# Fitting an antibody to a thioesterase surface

The site on this target, a thioesterase from the Bacteroidota/Chlorobiota group, posed a mixed chemical problem. Aromatic side chains, which gain from burial, lay among charged groups and stretches of backbone, which give up water readily only for a polar partner. A binder had to accommodate both.

Target sequence: MQTYSKTFEVKWADMDPNRHMRHSVYNDYAAQTRVGMFSDFDLSITEIGRLGFGPVLFREETQFLREINLLETIRVTCALTTMRRDGSRWSFQHEIFKGGENSIKAAQINVDGAWLDLNCRKLGVPTPELQKVMNRFPKTSNYEWLPDKT

Starting antibody Fv: VH: QVQLQQSGPRLVRPSQTLSLTCAISGDSVDSDDYYWSWIRQSPSRGLEWLGRTLEKGREDDDYAVSVKSRITVNPDTSRNQFTLQLNSVTPEDTALYYCAREVLDYSSKAFYLDYWGQGTLVTVSS VL: QSALTQPASVSGSPGQSITISCTGTSSDVGKKQFWSWYQQHPDKAPKVLLYEASRRASGVSSRFSGSKSGNTASLTISGLQAEDQADYHCSSRTYSTPPVFGGGTKLTVL

Structure prediction before any mutation:
Amino acid sequence: MQTYSKTFEVKWADMDPNRHMRHSVYNDYAAQTRVGMFSDFDLSITEIGRLGFGPVLFREETQFLREINLLETIRVTCALTTMRRDGSRWSFQHEIFKGGENSIKAAQINVDGAWLDLNCRKLGVPTPELQKVMNRFPKTSNYEWLPDKT
Amino acid sequence: QVQLQQSGPRLVRPSQTLSLTCAISGDSVDSDDYYWSWIRQSPSRGLEWLGRTLEKGREDDDYAVSVKSRITVNPDTSRNQFTLQLNSVTPEDTALYYCAREVLDYSSKAFYLDYWGQGTLVTVSS
Amino acid sequence: QSALTQPASVSGSPGQSITISCTGTSSDVGKKQFWSWYQQHPDKAPKVLLYEASRRASGVSSRFSGSKSGNTASLTISGLQAEDQADYHCSSRTYSTPPVFGGGTKLTVL
Repeated sequence: MQTYSKTFEVKWADMDPNRHMRHSVYNDYAAQTRVGMFSDFDLSITEIGRLGFGPVLFREETQFLREINLLETIRVTCALTTMRRDGSRWSFQHEIFKGGENSIKAAQINVDGAWLDLNCRKLGVPTPELQKVMNRFPKTSNYEWLPDKT
Repeated sequence: QVQLQQSGPRLVRPSQTLSLTCAISGDSVDSDDYYWSWIRQSPSRGLEWLGRTLEKGREDDDYAVSVKSRITVNPDTSRNQFTLQLNSVTPEDTALYYCAREVLDYSSKAFYLDYWGQGTLVTVSS
Repeated sequence: QSALTQPASVSGSPGQSITISCTGTSSDVGKKQFWSWYQQHPDKAPKVLLYEASRRASGVSSRFSGSKSGNTASLTISGLQAEDQADYHCSSRTYSTPPVFGGGTKLTVL
């Protein structure tokens, strides 16, 4: 089953002088897709804040496979690759496709993150409510649970 | 084209396990494009979605809250079929049970059940 | 976990248009909801008519149309025909919740 995705029309402002998407912009589209998925699953930034948490990333890894040209339409995916059962650690994979029906994978992005407890300003374990919604996100075929903390 | 054929017992005694099988033709149970679901229907509750084949890491989230402690839905790729197991049944589990193919496409926002089995009326009584 | 509310029955004459409503629970107000409609003839399995509130499934007549407003979805059947006599079920889900069904509406064609 195809995972969650969003489609974007690449903007003039995304380009370098050679009319190719700048490397920093790839992660911007990934982040927009991830935030959109959270929001669509009723975890808007406002709702996450109401629960007392904020997401933080501590690692991003991008593989650039193909150039993305001016005015192309791209499709950006989002799926969980790992999560600790209590939800305190998680990783997402994004894939960026171009070419419409002749879809070509142009990039792969992996991100690692955790929840910041906004009340005590430390990394924390999300509420059961937040963890339950995260567990409903689409997952990659190679998804694995992270070991429980000892 | 796609057809779902159900089989299983029509009578189950209280406290036993209800087991039903749905055989698929015209598609594959391990297709990446679809999920495979069980729905039941009774006069008092109408249609009730019970659960679907599990995606790795989504165990109890792919089952309805009302039955999640008692239900298992398993694919069998070698026979191209999937099963319903509902443990510890009571007379309230008496219903017409359907299997169905579930479309669950977050990108196109397509969410529905397009092919259904013929239905199996299961009575739970002593 | 939300029950959907439908009228128990509706009736119409051949050639008329009828509308069946479906209202979600207050817990889903403000969420992105995805509505579908099913037709069920006696002793038959349900058949999907509409998804995403208004999109027709493959092979479904253009006499079936749908809409939504707020927490309510509507199915409209135009040019009512005898074979439209059936039970009609709405279904709703959000991105994060499984589908739930309404109690069904029996349509009688007079």

Nothing here was measured: the structures were computed, and every effect on binding was judged from how a structure prediction rated the interface. Binder residues carry the label VH or VL, and unlabelled residues belong to the target. Numbering is sequential along each chain and follows no antibody scheme.

In the starting model, VH Y106 of CDR-H3 and VL Y95 of CDR-L3 both rested against target Y4 and F41. CDR-H2 reached R136 and Y143, while VL K32 formed a salt bridge with D40.

## VH R58S

When VH R58S was introduced into the starting design, predicted binding held steady. The CDR-H2 arginine had hydrogen-bonded to the backbone of target R136, but it also sat near the positive K139. Serine made no lasting contact, so relief from repulsion may have offset the lost bond. The substitution was not kept.

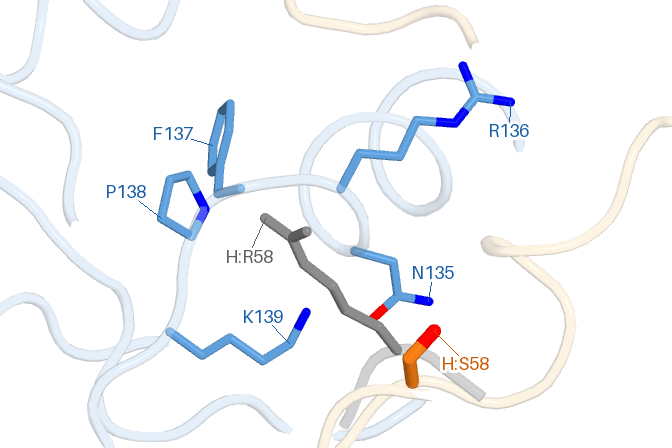
VH R58S, with the old side chain in gray, the new one in orange, and target residues including R136 and K139 in blue. The close-ups each come from a single predicted structure, whose polar contacts are dashed; the text goes by what most predictions agree on, which may be fewer bonds.

## VH G57N

Set against the best design so far, the VH G57N mutant was indistinguishable in predicted binding and was dropped. This CDR-H2 glycine had only grazed target N135, K139, Y143 and W145, whereas asparagine settled against K139. VH D62 gained a salt bridge with R136 and VL K31 left D42, apparently an even exchange.

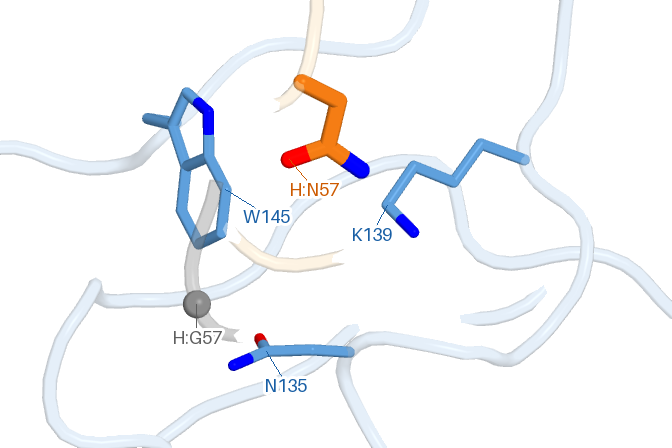
VH G57N beside target N135, K139 and W145, with the old binder laid onto the new pose.

## VL Y95H

VL Y95H was predicted to make the binder far weaker than the best design so far, and it was discarded. Tyrosine had lain against target Y4, D40 and F41. The mutant could not be placed reliably on the target, so its contacts were unknown. The smaller, more polar histidine ring plausibly covered this aromatic patch poorly.

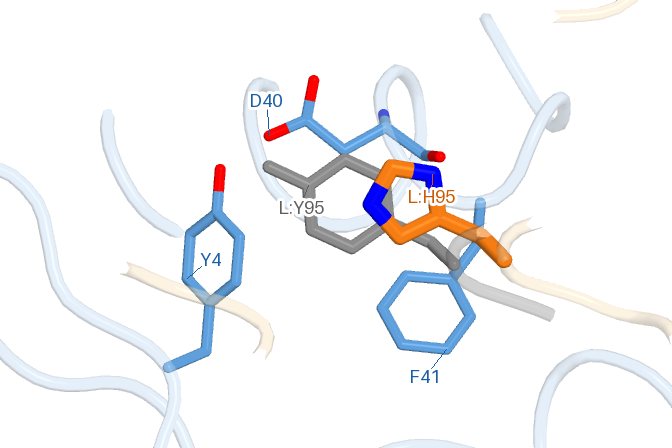
VL Y95H with target Y4, D40 and F41.

## VH R58Y and VH E59R

The prediction for VH R58Y with VH E59R was a neutral change, and neither was kept. Tyrosine exchanged the old hydrogen bond to target R136 for one from its own backbone to N135. At VH 59, glutamate had brushed R85, while arginine lay against R136. VH D60 gained a salt bridge to R136, perhaps balancing the cost of bringing positive side chains together.

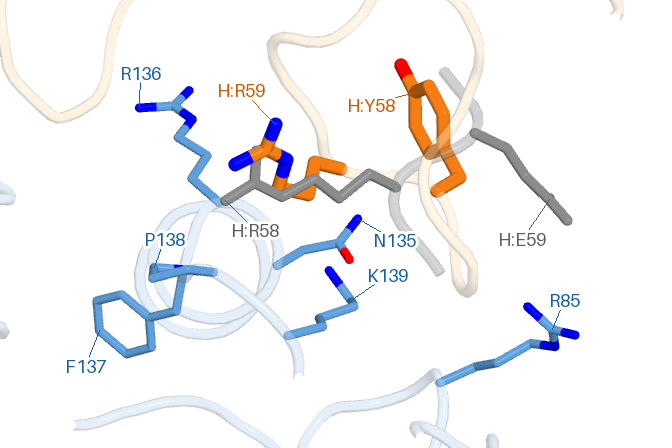
VH R58Y and VH E59R near target R85, N135, R136 and K139.

## VH Y106I

When VH Y106I was introduced into the best design so far, predicted binding declined, so tyrosine stayed. Isoleucine still met target Y4, F41 and P138 and added T3, but the salt bridge from VL K32 to D40 disappeared. A compact, branched side chain may reach the same neighbours as a flat ring without fitting them as well.

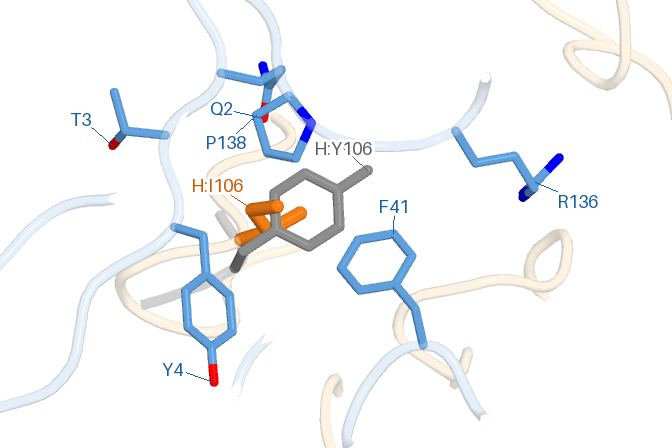
VH Y106I among target T3, Y4, F41 and P138.

## VH D33Y and VH Y34Q

The mutant carrying VH D33Y and VH Y34Q matched the best design so far in computed binding and was set aside. Both original CDR-H1 residues had skimmed target M1. The new tyrosine leaned on it, while glutamine found no stable partner. Chain ends are often mobile, which may have limited the value of this contact.

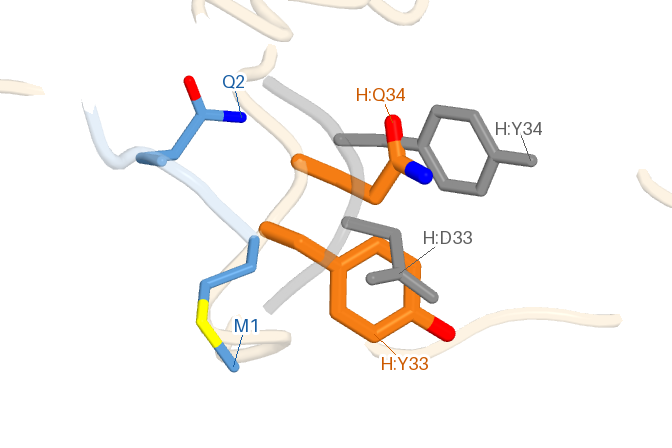
VH D33Y and VH Y34Q beside target M1 and Q2.

## VH G57Y

VH G57Y was predicted to strengthen binding relative to the best design so far, and it was carried forward. Where glycine had offered only glancing contact, tyrosine lay against target K139 and Y143. Its ring could plausibly cover both the lysine's hydrocarbon stem and an aromatic neighbour, whereas asparagine had engaged only K139. Nearby, VH E59 and VH D60 gained contact with N135 and R136, respectively.

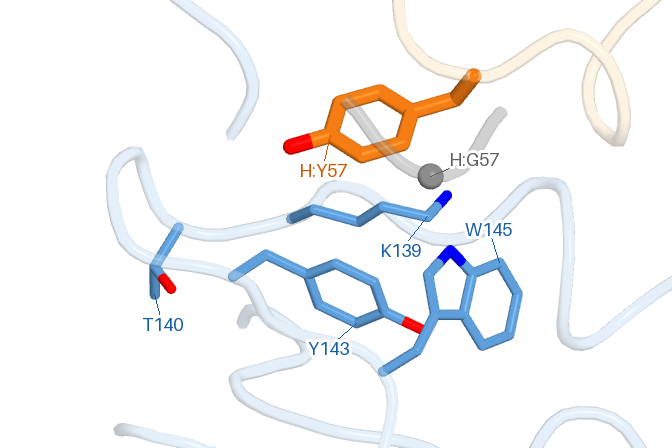
VH G57Y with target K139, T140, Y143 and W145.

## VH Y35H and VH K56Q

Together, VH Y35H and VH K56Q were a large predicted setback and were rejected. The original residues had only brushed target Q2 and S141, respectively, and neither replacement held a contact. Elsewhere, VH E59 lost its salt bridge to R85 and its contact with W145, although VH D60 paired with K132. An indirect effect on loop shape seemed possible, but neither substitution could be singled out.

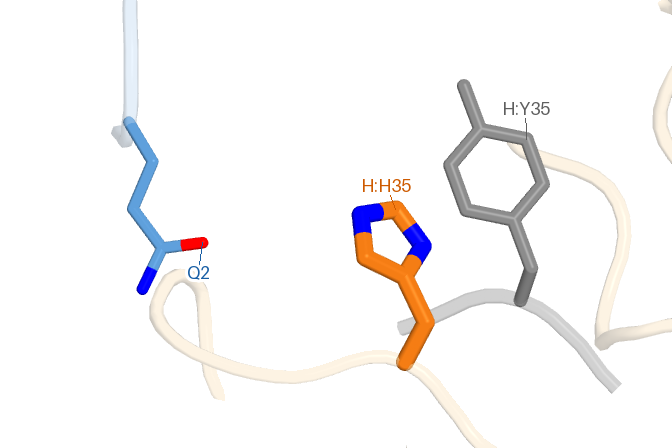
VH Y35H near target Q2.

## VH L104N

With VH L104N in the best design so far, modelled binding stayed about the same, and leucine was retained. Both side chains hardly reached target Q2, suggesting that this CDR-H3 position was peripheral. VH Y106 gained a hydrogen bond to the R136 backbone, while VH S107 stopped resting against T3.

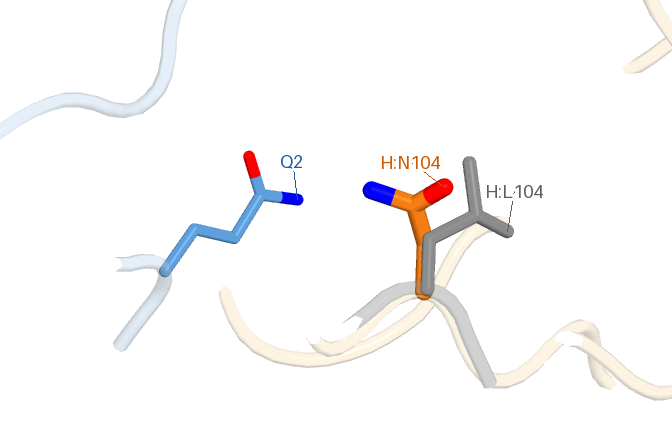
VH L104N beside target Q2.

## VH Y35K and VH D60R

Compared with the best design so far, the mutant with VH Y35K and VH D60R was far inferior in predicted binding and was discarded. The light touch of VH 35 on target Q2 vanished, as did the contact of VH 60 with R136. Arginine may have been repelled by R136, or VH Y35 may have supported the loops. The pairing left both explanations open.

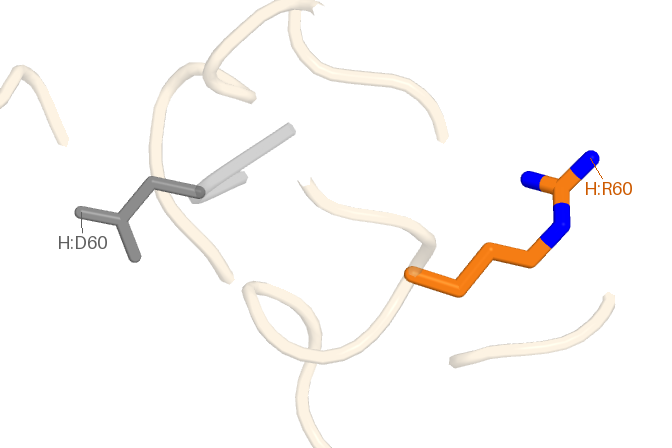
VH D60R, with the old binder laid onto the new pose and no target residue close enough to draw.

## VH Y106R

VH Y106R was predicted to weaken binding relative to the best design so far and was not adopted. Arginine preserved the contacts with target Y4, F41 and P138 and added a hydrogen bond between its backbone and that of T3. VL K32 again lost D40. As with isoleucine, new contacts apparently failed to compensate for removing the aromatic ring.

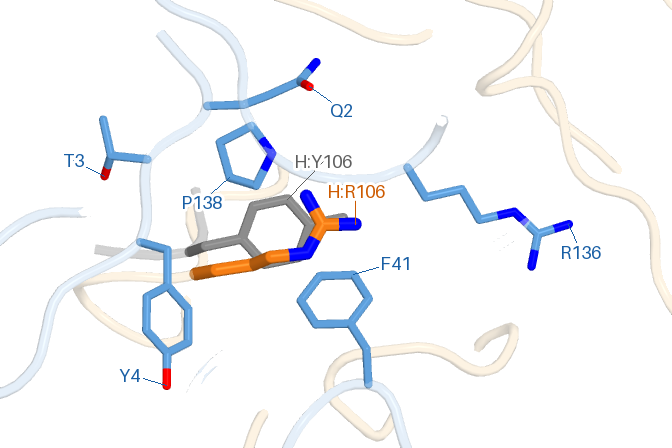
VH Y106R among target T3, Y4, F41 and P138.

## VH Y106M and VH K109Y

The computed verdict on VH Y106M with VH K109Y was a setback, and both were dropped. Methionine kept target F41 and P138 and formed a backbone hydrogen bond with T3, but lost Y4. At VH 109, a faint contact with S5 disappeared, and VL K32 once more parted from D40. The result fitted a preference for tyrosine at VH 106, though the second substitution may have contributed.

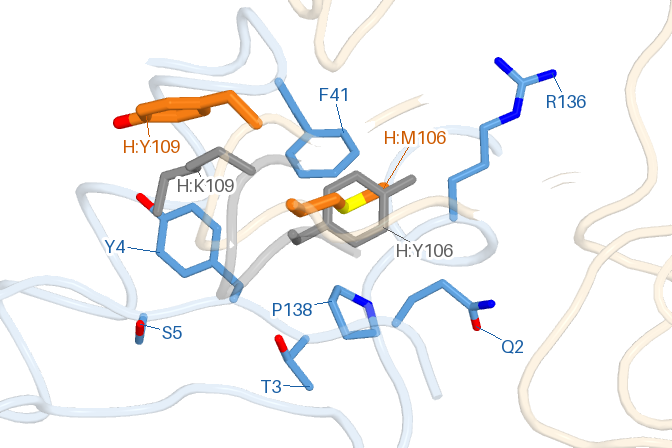
VH Y106M and VH K109Y with target Y4, S5, F41 and P138.

## VH E59D

When VH E59D entered the best design so far, predicted binding fell, so glutamate remained. Both acids formed a salt bridge with target R85 and sat against N135 and W145, and the contacts therefore did not explain the decline. Aspartate is one methylene shorter and may have reached those partners with poorer geometry.

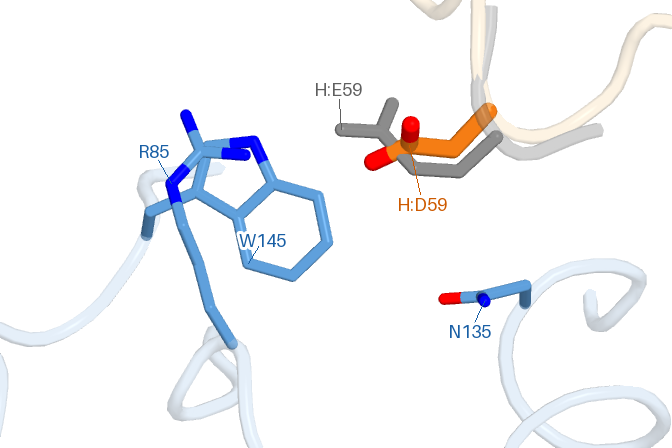
VH E59D with target R85, N135 and W145.

## VH Y57G and VL V29I

The mutant combining VH Y57G and VL V29I was inferior to the best design so far in modelled binding and was rejected. Returning to glycine reduced the contacts with target K139 and Y143 to a graze, and VH E59 left N135 and W145. VL 29 had no lasting target contact in either form. Given the earlier gain from VH G57Y alone, removing the ring was the likelier cause.

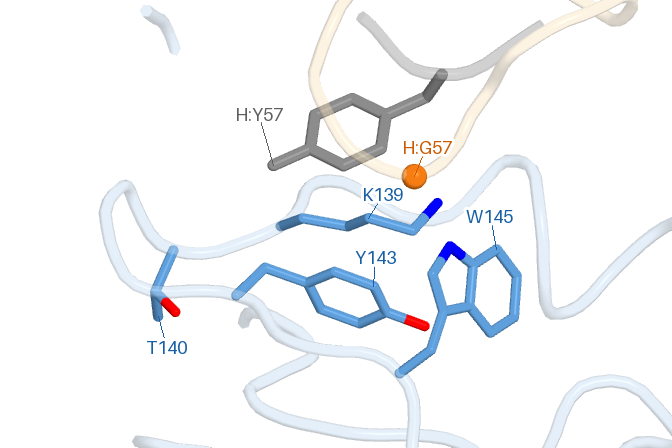
VH Y57G beside target K139, T140, Y143 and W145.

## VH D32N and VL S96I

VH D32N and VL S96I were predicted to make a stronger binder than the best design so far, and both were carried forward. VH 32 lost a marginal contact with target Q2. At VL 96, serine had touched F41 and made hydrogen bonds with D42 and R136, while isoleucine nestled against all of them. VH D60 also gained a salt bridge to R136. Greater nonpolar burial beside F41 was a plausible explanation, but neither substitution was tested alone.

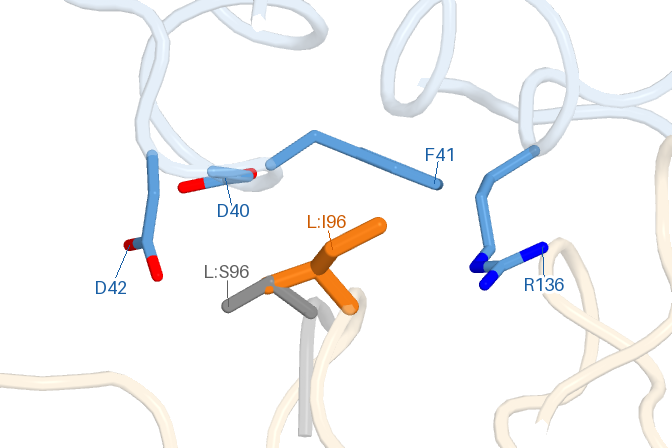
VL S96I among target D40, F41, D42 and R136.

## VH D105Q and VH S107N

VH D105Q with VH S107N amounted to a predicted improvement, and both were kept. Glutamine skimmed target M1, Q2 and T3, where aspartate had held no contact. Serine had engaged only T3, but asparagine hydrogen-bonded to T3 and S5, including the S5 backbone, and lay against Y4. Its amide, both donor and acceptor, probably suited this polar segment, although the credit belonged to the pair. The salt bridge from VL K32 to D40 was lost here too, suggesting that it was dispensable.

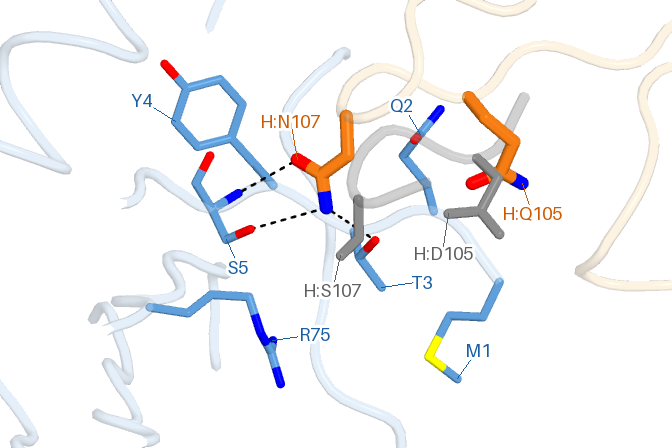
VH S107N and VH D105Q with target residues M1 through S5 and R75.

## VH Y57D and VH N107F

When VH Y57D and VH N107F were introduced into the best design so far, predicted binding declined sharply, and neither was kept. Aspartate lost the tyrosine's contacts with target K139 and Y143, even though its charge might seem to suit a lysine. Phenylalanine met R75 and made a backbone hydrogen bond with T3, but gave up the bonds to S5. Either loss, or both, could have driven the decline.

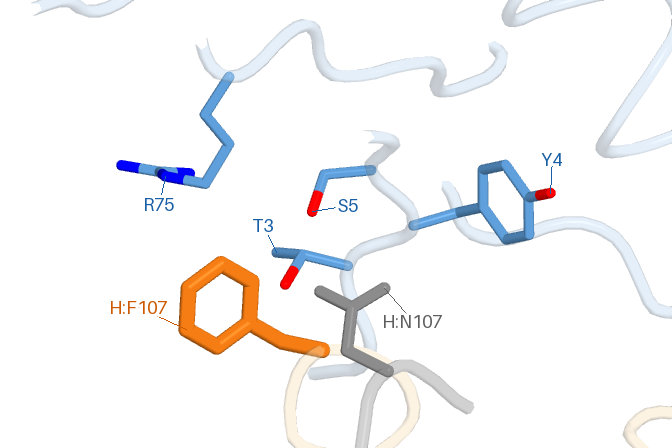
VH N107F near target T3, Y4, S5 and R75.

## The resulting design

Best design overall: VH: QVQLQQSGPRLVRPSQTLSLTCAISGDSVDSNDYYWSWIRQSPSRGLEWLGRTLEKYREDDDYAVSVKSRITVNPDTSRNQFTLQLNSVTPEDTALYYCAREVLQYNSKAFYLDYWGQGTLVTVSS VL: QSALTQPASVSGSPGQSITISCTGTSSDVGKKQFWSWYQQHPDKAPKVLLYEASRRASGVSSRFSGSKSGNTASLTISGLQAEDQADYHCSSRTYITPPVFGGGTKLTVL

This design carried VH D32N, VH G57Y, VH D105Q, VH S107N and VL S96I. Its predicted binding was far better than that of the starting antibody, and its interface was modelled with confidence.

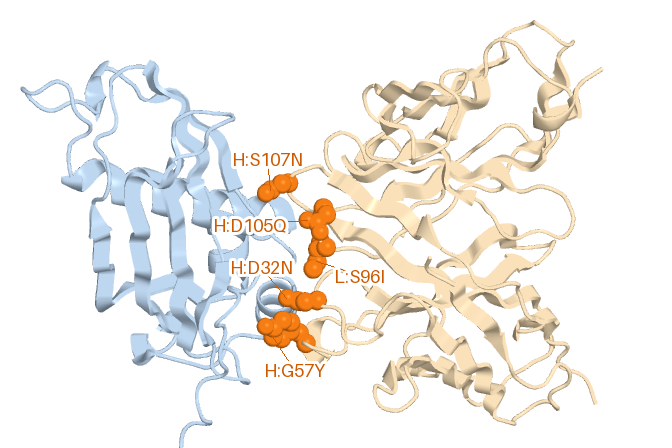
The whole final complex, with the target in pale blue, the binder in pale orange, and side chains that differ from the start as orange spheres.

## What this target wants from a binder

The predictions favored aromatic and nonpolar cover around target F41. Tyrosine was preferred at VL 95 and VH 106, where every mutant that replaced it fared worse. Beside them, isoleucine at VL 96 belonged to a favorable pair and ultimately touched F41, D42, V133 and R136.

In CDR-H2, they favored tyrosine at VH 57 against K139 and Y143, the only gain isolated to a single substitution, and glutamate over aspartate at VH 59. Acidic side chains suited the nearby basic helix, where VH D60 paired with R136 and VH D62 with K132 and R136. Along the target's N-terminal segment, the preferred design placed a hydrogen-bonding asparagine at VH 107, accompanied by glutamine at VH 105.

The predictions argued most strongly against histidine at VL 95 and against the combinations that replaced VH Y35, put arginine at VH 60, or joined aspartate at VH 57 with phenylalanine at VH 107. The substitutions tried at VH 33, 34, 58 and 104 made little difference. Overall, the favored binder kept its tyrosines on the target's aromatic patches and flanked them with acids for the basic helix and an amide for the exposed backbone.